Designing a minibinder for a Bacteroidota transcriptional repressor

How does a small helical protein grip a surface where charged side chains crowd around a hydrophobic patch? Nonpolar groups favor burial, while charges need water or a polar partner. That is the problem this Bacteroidota transcriptional repressor poses to a 76-residue minibinder. All structures and binding changes here are computed predictions, not laboratory measurements.

Target: MTTSIQVKLLTQKGLSVTHVREQLLGLFLNAQKPLSRQFIEEQAKEWADRVTIYRNLIVLTEKGIIRKISADEGGLYLLVYKKERKQHLHFQCRNCHEIFCFENIEIEEKRLPKNFKIENIEFTATGLCEKCLKS

Starting binder: QRLVTEREFYDLLEFFLERVERAYAAQGQPAPPRALDAVLDIFWRLDGRGLDEEQVFADVERALRRNDFLRRFLNQ

Predicted structure:
Amino acid sequence: MTTSIQVKLLTQKGLSVTHVREQLLGLFLNAQKPLSRQFIEEQAKEWADRVTIYRNLIVLTEKGIIRKISADEGGLYLLVYKKERKQHLHFQCRNCHEIFCFENIEIEEKRLPKNFKIENIEFTATGLCEKCLKS
Amino acid sequence: QRLVTEREFYDLLEFFLERVERAYAAQGQPAPPRALDAVLDIFWRLDGRGLDEEQVFADVERALRRNDFLRRFLNQ
Repeated sequence: MTTSIQVKLLTQKGLSVTHVREQLLGLFLNAQKPLSRQFIEEQAKEWADRVTIYRNLIVLTEKGIIRKISADEGGLYLLVYKKERKQHLHFQCRNCHEIFCFENIEIEEKRLPKNFKIENIEFTATGLCEKCLKS
Repeated sequence: QRLVTEREFYDLLEFFLERVERAYAAQGQPAPPRALDAVLDIFWRLDGRGLDEEQVFADVERALRRNDFLRRFLNQ
């Protein structure tokens, strides 16, 4: 039988396989972008309460399965398993909590220091989106 | 003043979640989700601010005392 990616990620890091953890990882695997805490809570409301989500986000982060790439408003999280080579800007509105991806705004690799081993780059911004600025 | 590390911030969040859970347990009840959510909302407003230990603790205590749902917990 084929073992799911979620089960492999959890067992490789020594975590028990629970329905909540599988469903959380499913959200990350289906996404092509970072997920905000607010988005995760909305998607999970039918199968997890907010404290359960919080505790599992912390565990998954501590085990290196996901990474918290912004601390604002409970965090913006990215799956570490899939290394994204695209370092474009992700904007989080602090009012509506939507994530906006600006694929044409990228960090230029040639400007990065050549004498450093860079293991992670986070390219995020927070503020008010166009809609929230009008209000 | 010493700034709270991210680990210490989450440890403090767990401390307050457990404190609320224990207060309800003393009344023979599990903590309702909305009480725990109120604690989470307080902490999420503070996340990432580079706060010292006294500021975080005072802010949480003040918010708990002002929350109508949690105020009963503090007056026991």

On the target, Val51, Tyr54 and Ile58 form a helical patch, bordered by Arg37, Arg50, Arg55 and, on a strand, Lys68. The binder meets it with two helices and a loop. Each mutant is made from, and compared with, the working design, meaning the best so far.

1. Q: What does L36Y+D37N do in the binder's second helix? A: It comes out far behind in the prediction. Binder Leu36 rests against target Val51, and binder Asp37 against target Arg50. The mutant cannot be placed reliably, so its contacts are unknown. Added bulk or the loss of a charge beside arginine could be responsible.

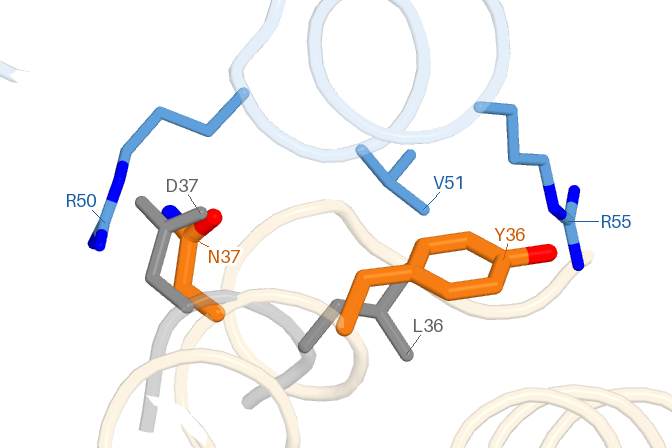
L36Y+D37N near target Arg50, Val51 and Arg55, with old side chains gray, new ones orange and target residues blue. Each close-up shows one of several predicted models, with close polar atoms joined by dashes; the description keeps to bonds found in a majority of the models.

2. Q: How does R7L+L17K+L36I fare? A: The prediction puts it far behind, with no dependable binding arrangement. In the first helix, binder Arg7 normally pairs with target Glu62, and binder Leu17 covers target Val51 and Tyr54. Lysine may bring an unwelcome charge to that patch, though the other substitutions could contribute.

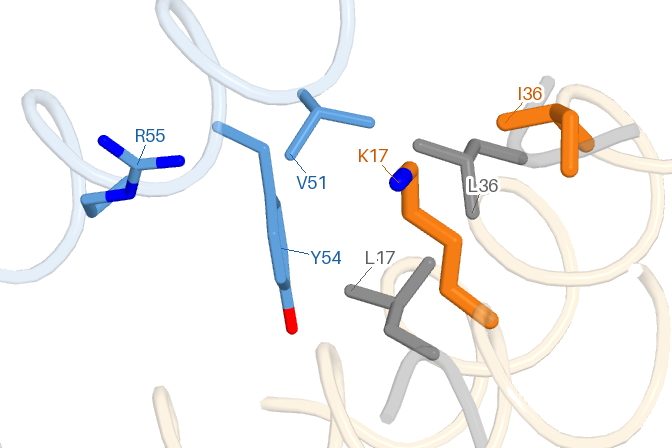
L17K and L36I beside target Val51, Tyr54 and Arg55.

3. Q: What about D37N+W44S? A: This mutant also falls far behind, and its placement is uncertain. Binder Trp44, in the second helix, lies against target Arg37, Tyr54 and Gly74. Serine removes that broad ring while asparagine removes the charge near target Arg50, and the two effects cannot be separated.

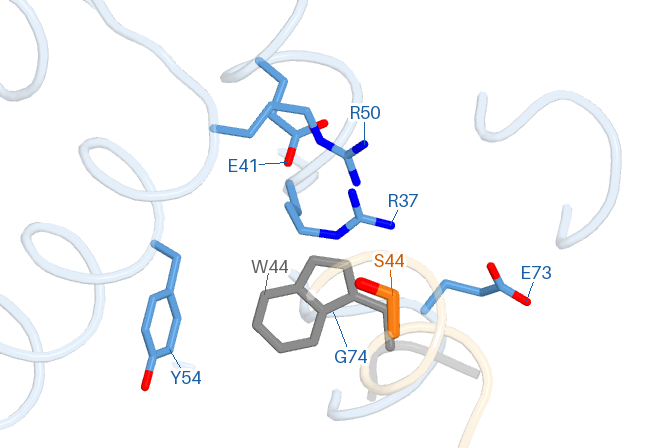
W44S overlaid on the earlier pose, near target Arg37, Tyr54 and Gly74.

4. Q: Does the second helix accept L40F+D41K+W44E? A: The result is far behind in the prediction, without a trustworthy pose. Binder Leu40 ordinarily sits against target Arg50, Val51 and Tyr54, and binder Asp41 forms a salt bridge to that arginine. Lysine could turn attraction into repulsion, while the hydrophobic contacts on either side change too.

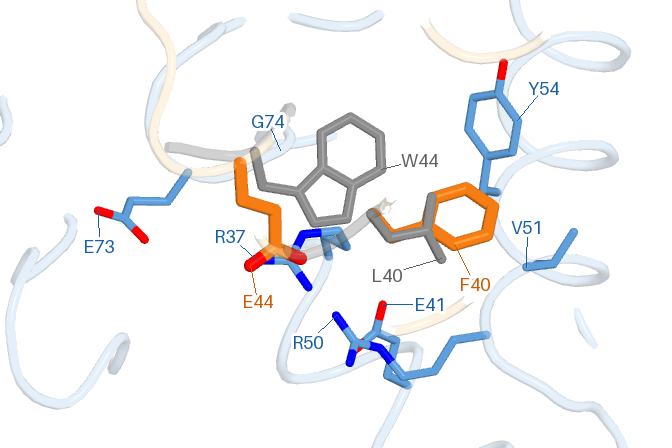
W44E and L40F overlaid on the earlier pose, near target Arg37, Arg50, Val51 and Tyr54.

5. Q: What follows from Y24F+D37N? A: It comes out behind. Binder position 24, in the first helix, makes no lasting target contact with either ring, and binder Asn37 still leans on target Arg50. The contacts do not explain the loss, although weaker electrostatic attraction is plausible.

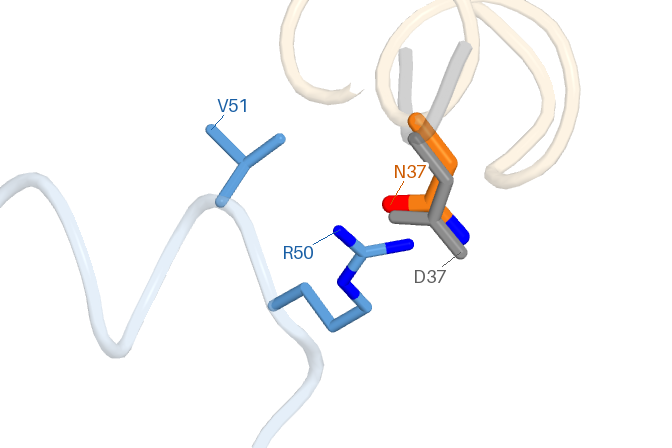
D37N beside target Arg50 and Val51.

6. Q: Where does W44G+F73Y land? A: Far behind in the prediction, with its position on the target unresolved. Binder Phe73 is a loop residue with no regular target contact. Glycine at binder position 44 gives up the ring's contacts and may also loosen the helix.

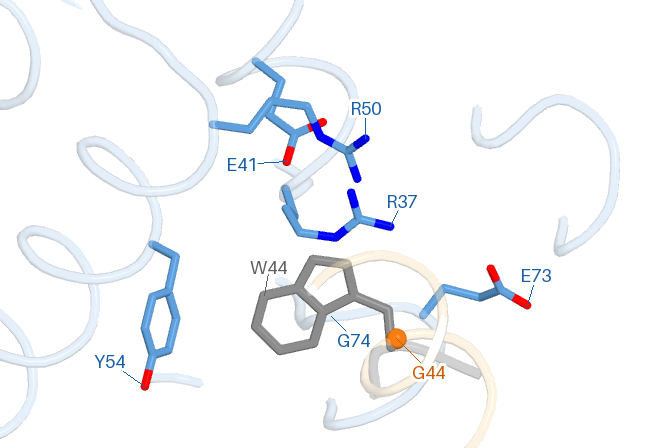
W44G overlaid on the earlier pose, near target Arg37, Tyr54 and Gly74.

7. Q: What happens with Y10W+E21L+D37N? A: The mutant trails far behind and finds no convincing pose. In the first helix, binder Tyr10 touches target Ile58 and hydrogen-bonds to Lys68, while binder Glu21 pairs with target Arg55. Tryptophan may be too large here, and removing acids may weaken attraction to a basic surface.

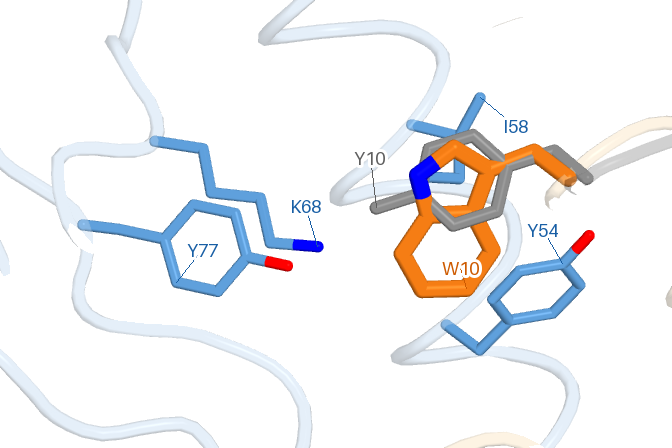
Y10W overlaid on the earlier pose, near target Tyr54, Ile58, Lys68 and Tyr77.

8. Q: How does D37Q+D41T compare? A: It comes out far behind, with no reliable placement. Both binder aspartates face target Arg50, and both replacements are polar but neutral. This suggests that hydrogen-bonding ability alone is a poor substitute for negative charge here.

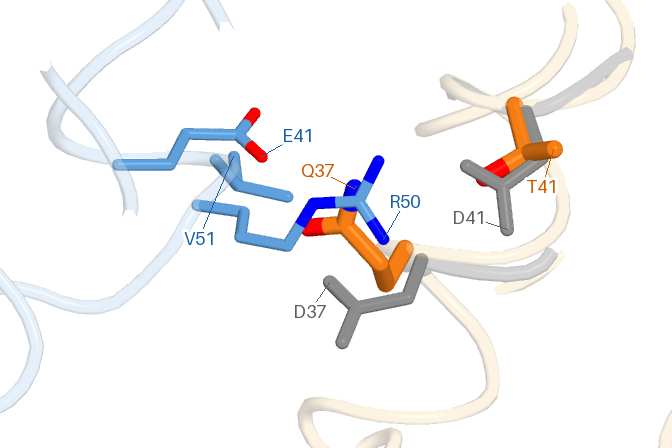
D37Q+D41T overlaid on the earlier pose, near target Glu41, Arg50 and Val51.

9. Q: And R7A+L13M+L36I? A: The prediction leaves it far behind, its pose in doubt. Alanine cannot keep the salt bridge to target Glu62. Binder Leu13, in the first helix, and Leu36 touch target Tyr54 and Val51 respectively; their replacements stay hydrophobic, so shape may matter as well.

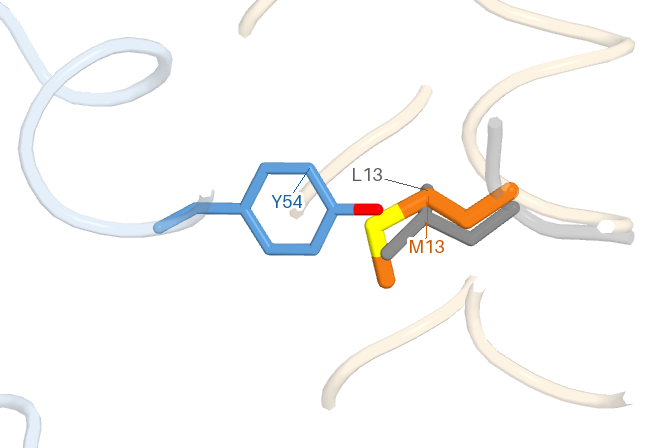
L13M beside target Tyr54.

10. Q: What is the effect of R7F+L13Q+D37L? A: Again the mutant is far behind and cannot be positioned with confidence. It puts nonpolar side chains where the binder faces target Glu62 and Arg50, and a polar one where it touches target Tyr54. Any of these could be a mismatch.

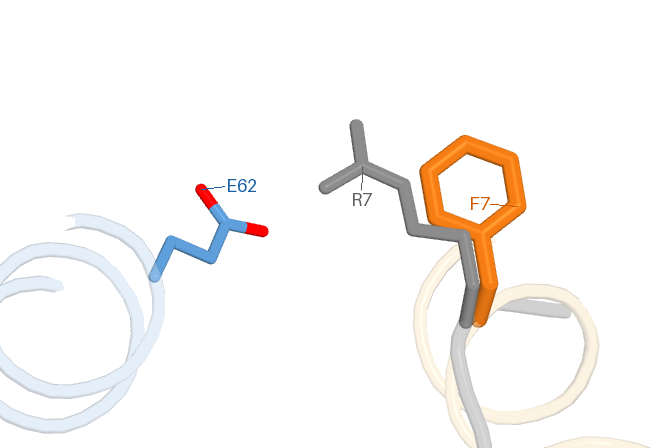
R7F overlaid on the earlier pose, near target Glu62.

11. Q: What does Y10H+W44S+R45A do? A: It comes out ahead in the prediction and becomes the working design. Binder His10 keeps the contact with target Ile58 and gives up the hydrogen bond to Lys68, instead touching and hydrogen-bonding to Tyr54. Binder Ser44 trades the ring's broad contact for a hydrogen bond to target Arg37. Neighboring binder position 45 has no persistent target contact before or after.

Elsewhere, binder Glu6 settles against target Lys68, binder Asp37 gains a salt bridge to target Arg50, and binder Leu40 reaches target Arg37. Binder Leu17 loses target Tyr54, and binder Leu40 loses target Val51. The new polar contacts may outweigh the lost packing, but no single substitution can take the credit. W44S also appears in mutant 3, so its companions evidently matter.

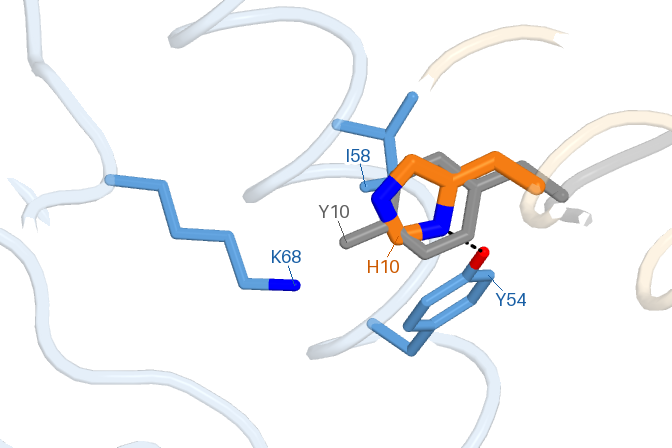
Y10H beside target Tyr54, Ile58 and Lys68.

12. Q: How does L3P+F16M fare on this background? A: The prediction places it ahead, and both substitutions join the working design. Neither binder position 3, in a loop, nor position 16, in the first helix, holds a target contact before or after. The contacts do not explain the gain; an effect on the binder's own fold is possible.

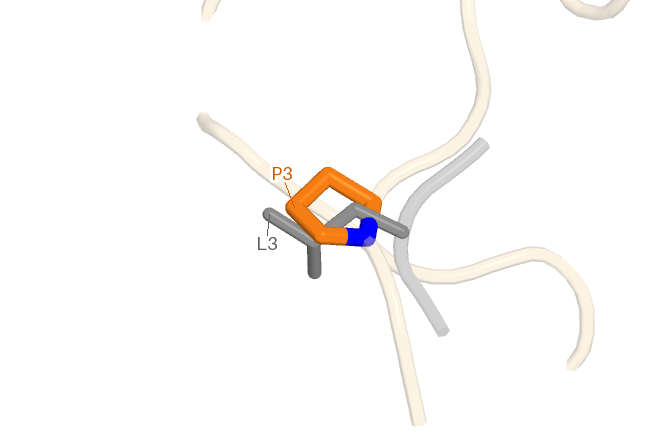
L3P, with no target residue close enough to be drawn.

13. Q: What comes of L13A+D37T? A: It finishes far behind in the prediction. Binder Ala13 only grazes target Tyr54, where leucine made firm contact. Binder Thr37 still touches target Arg50 but is uncharged, and binder Asp11 now lies near target Glu62. Lost packing and poorer charge matching probably combine.

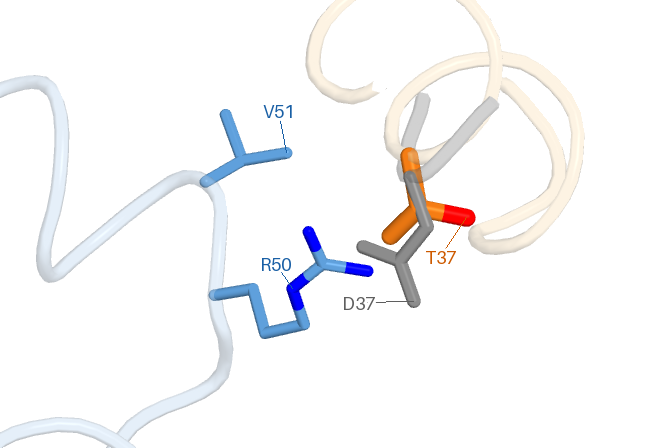
D37T beside target Arg50 and Val51.

14. Q: How about H10Q+D37A+L40F? A: This mutant comes out far behind and adopts a different pose. Binder Gln10 leaves target Tyr54 and Ile58, hydrogen-bonding to Arg37 and touching Gln38. Binder Ala37 merely brushes target Arg50 and Val51, while binder Phe40 exchanges target Arg37 for Val51. The original side chains may together help set the binder's orientation.

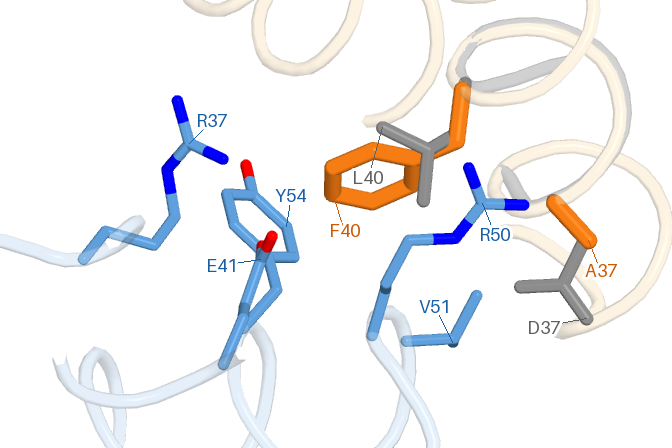
L40F and D37A near target Arg37, Arg50, Val51 and Tyr54, with the old binder overlaid on the new pose.

15. Q: Where does R7Q+L36S+D37T stand? A: Far behind, with no dependable pose. In the working design, binder Arg7 no longer holds a target contact, and binder Leu36 only skims target Val51. Lost charge beside target Arg50 is one suspect; another is that serine and threonine favor helices less than leucine does.

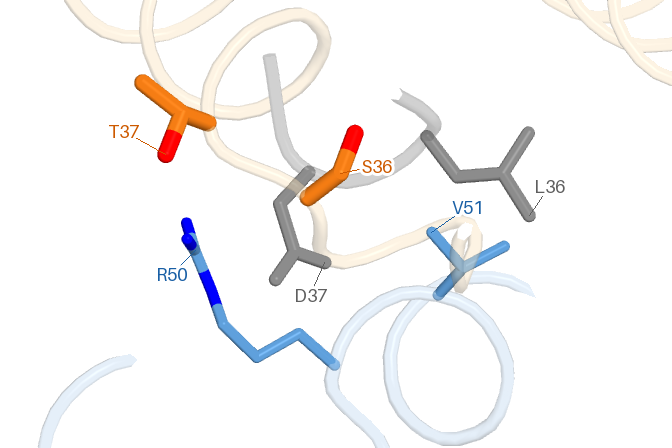
D37T and L36S overlaid on the earlier pose, near target Arg50 and Val51.

16. Q: What does E18Y+L36G+D37Q bring? A: It drops far behind in the prediction, and its placement is unclear. Binder Glu18, in the first helix, lightly touches target Arg55, so the mutant removes acids near both that arginine and Arg50. Glycine may also destabilize the second helix.

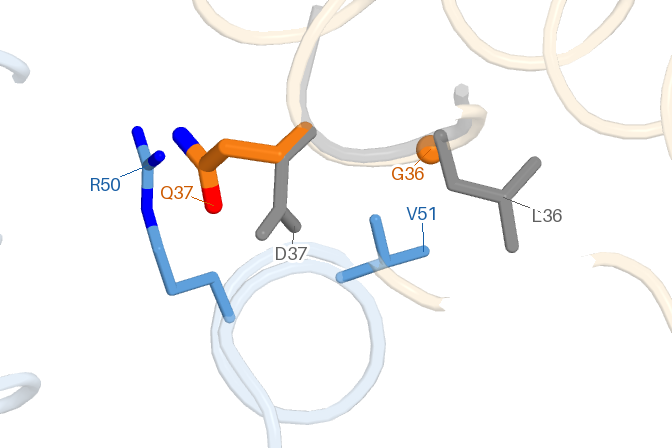
D37Q and L36G overlaid on the earlier pose, near target Arg50 and Val51.

17. Q: How does the first helix respond to E14A+L17V? A: The mutant comes out far behind. Binder Glu14 forms a salt bridge to target Arg55, whereas alanine makes no sustained contact. Binder Leu17 rests on target Val51, but the shorter valine scarcely reaches Val51 or Arg55. Both charge and reach probably matter.

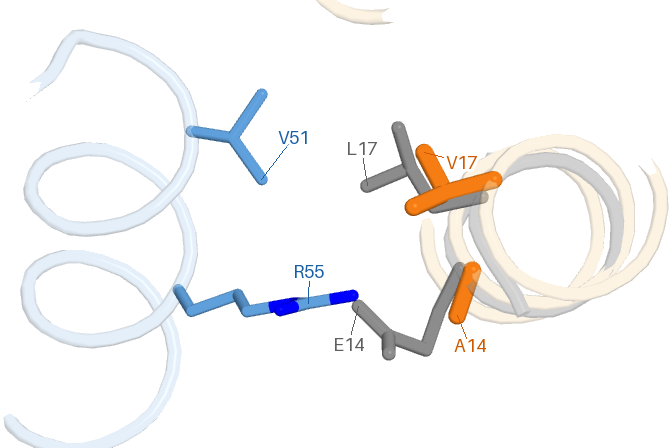
L17V and E14A beside target Val51 and Arg55.

18. Q: What happens with L13V+D37T+L40M? A: The prediction has it far behind. Binder Val13 keeps target Tyr54, and binder Thr37 keeps target Arg50, though without a charge. Binder Met40 retains target Arg50 and Tyr54 but swaps Arg37 for Val51, which binder Leu17 no longer touches. The missing acid and rearranged packing are both plausible causes.

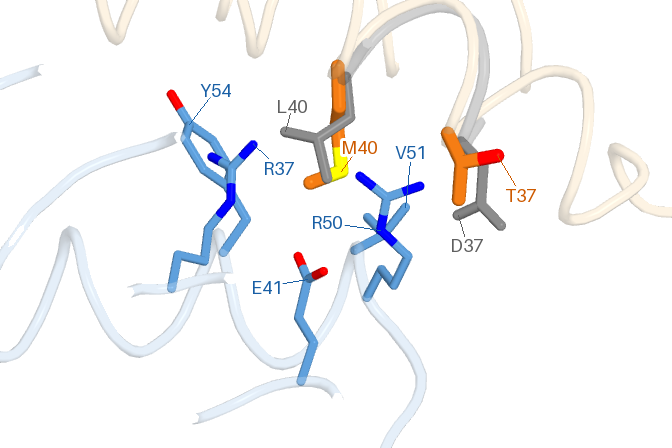
L40M and D37T near target Arg37, Arg50, Val51 and Tyr54.

The best design overall is mutant 12, carrying L3P+Y10H+F16M+W44S+R45A. It comes out far ahead of the start in the prediction, with a confidently modelled interface.

Final binder: QRPVTEREFHDLLEFMLERVERAYAAQGQPAPPRALDAVLDIFSALDGRGLDEEQVFADVERALRRNDFLRRFLNQ

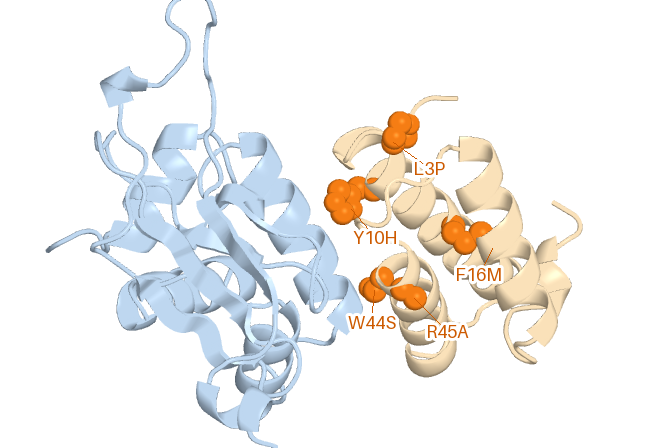
The final complex, with the target pale blue, the binder pale orange and side chains that differ from the start as orange spheres.

What does this target want? The predictions favor a hydrophobic center, with binder Leu13 and Leu40 against target Tyr54 and binder Leu17 against target Val51. Acids surround it: binder Glu14 and Glu21 pair with target Arg55, binder Asp37 and Asp41 face target Arg50, and binder Glu6 and Asp47 pair with target Lys68. Compact polar side chains complete the modelled interface, with binder His10 hydrogen-bonding to target Tyr54 and binder Ser44 to target Arg37.

The predictions argue against shortening the central leucines, making them polar, or neutralizing or reversing the acids. Every mutant that replaces binder Asp37 or Leu36 falls behind. Because substitutions always come in groups, however, these preferences are firmer as an overall pattern than for any single position.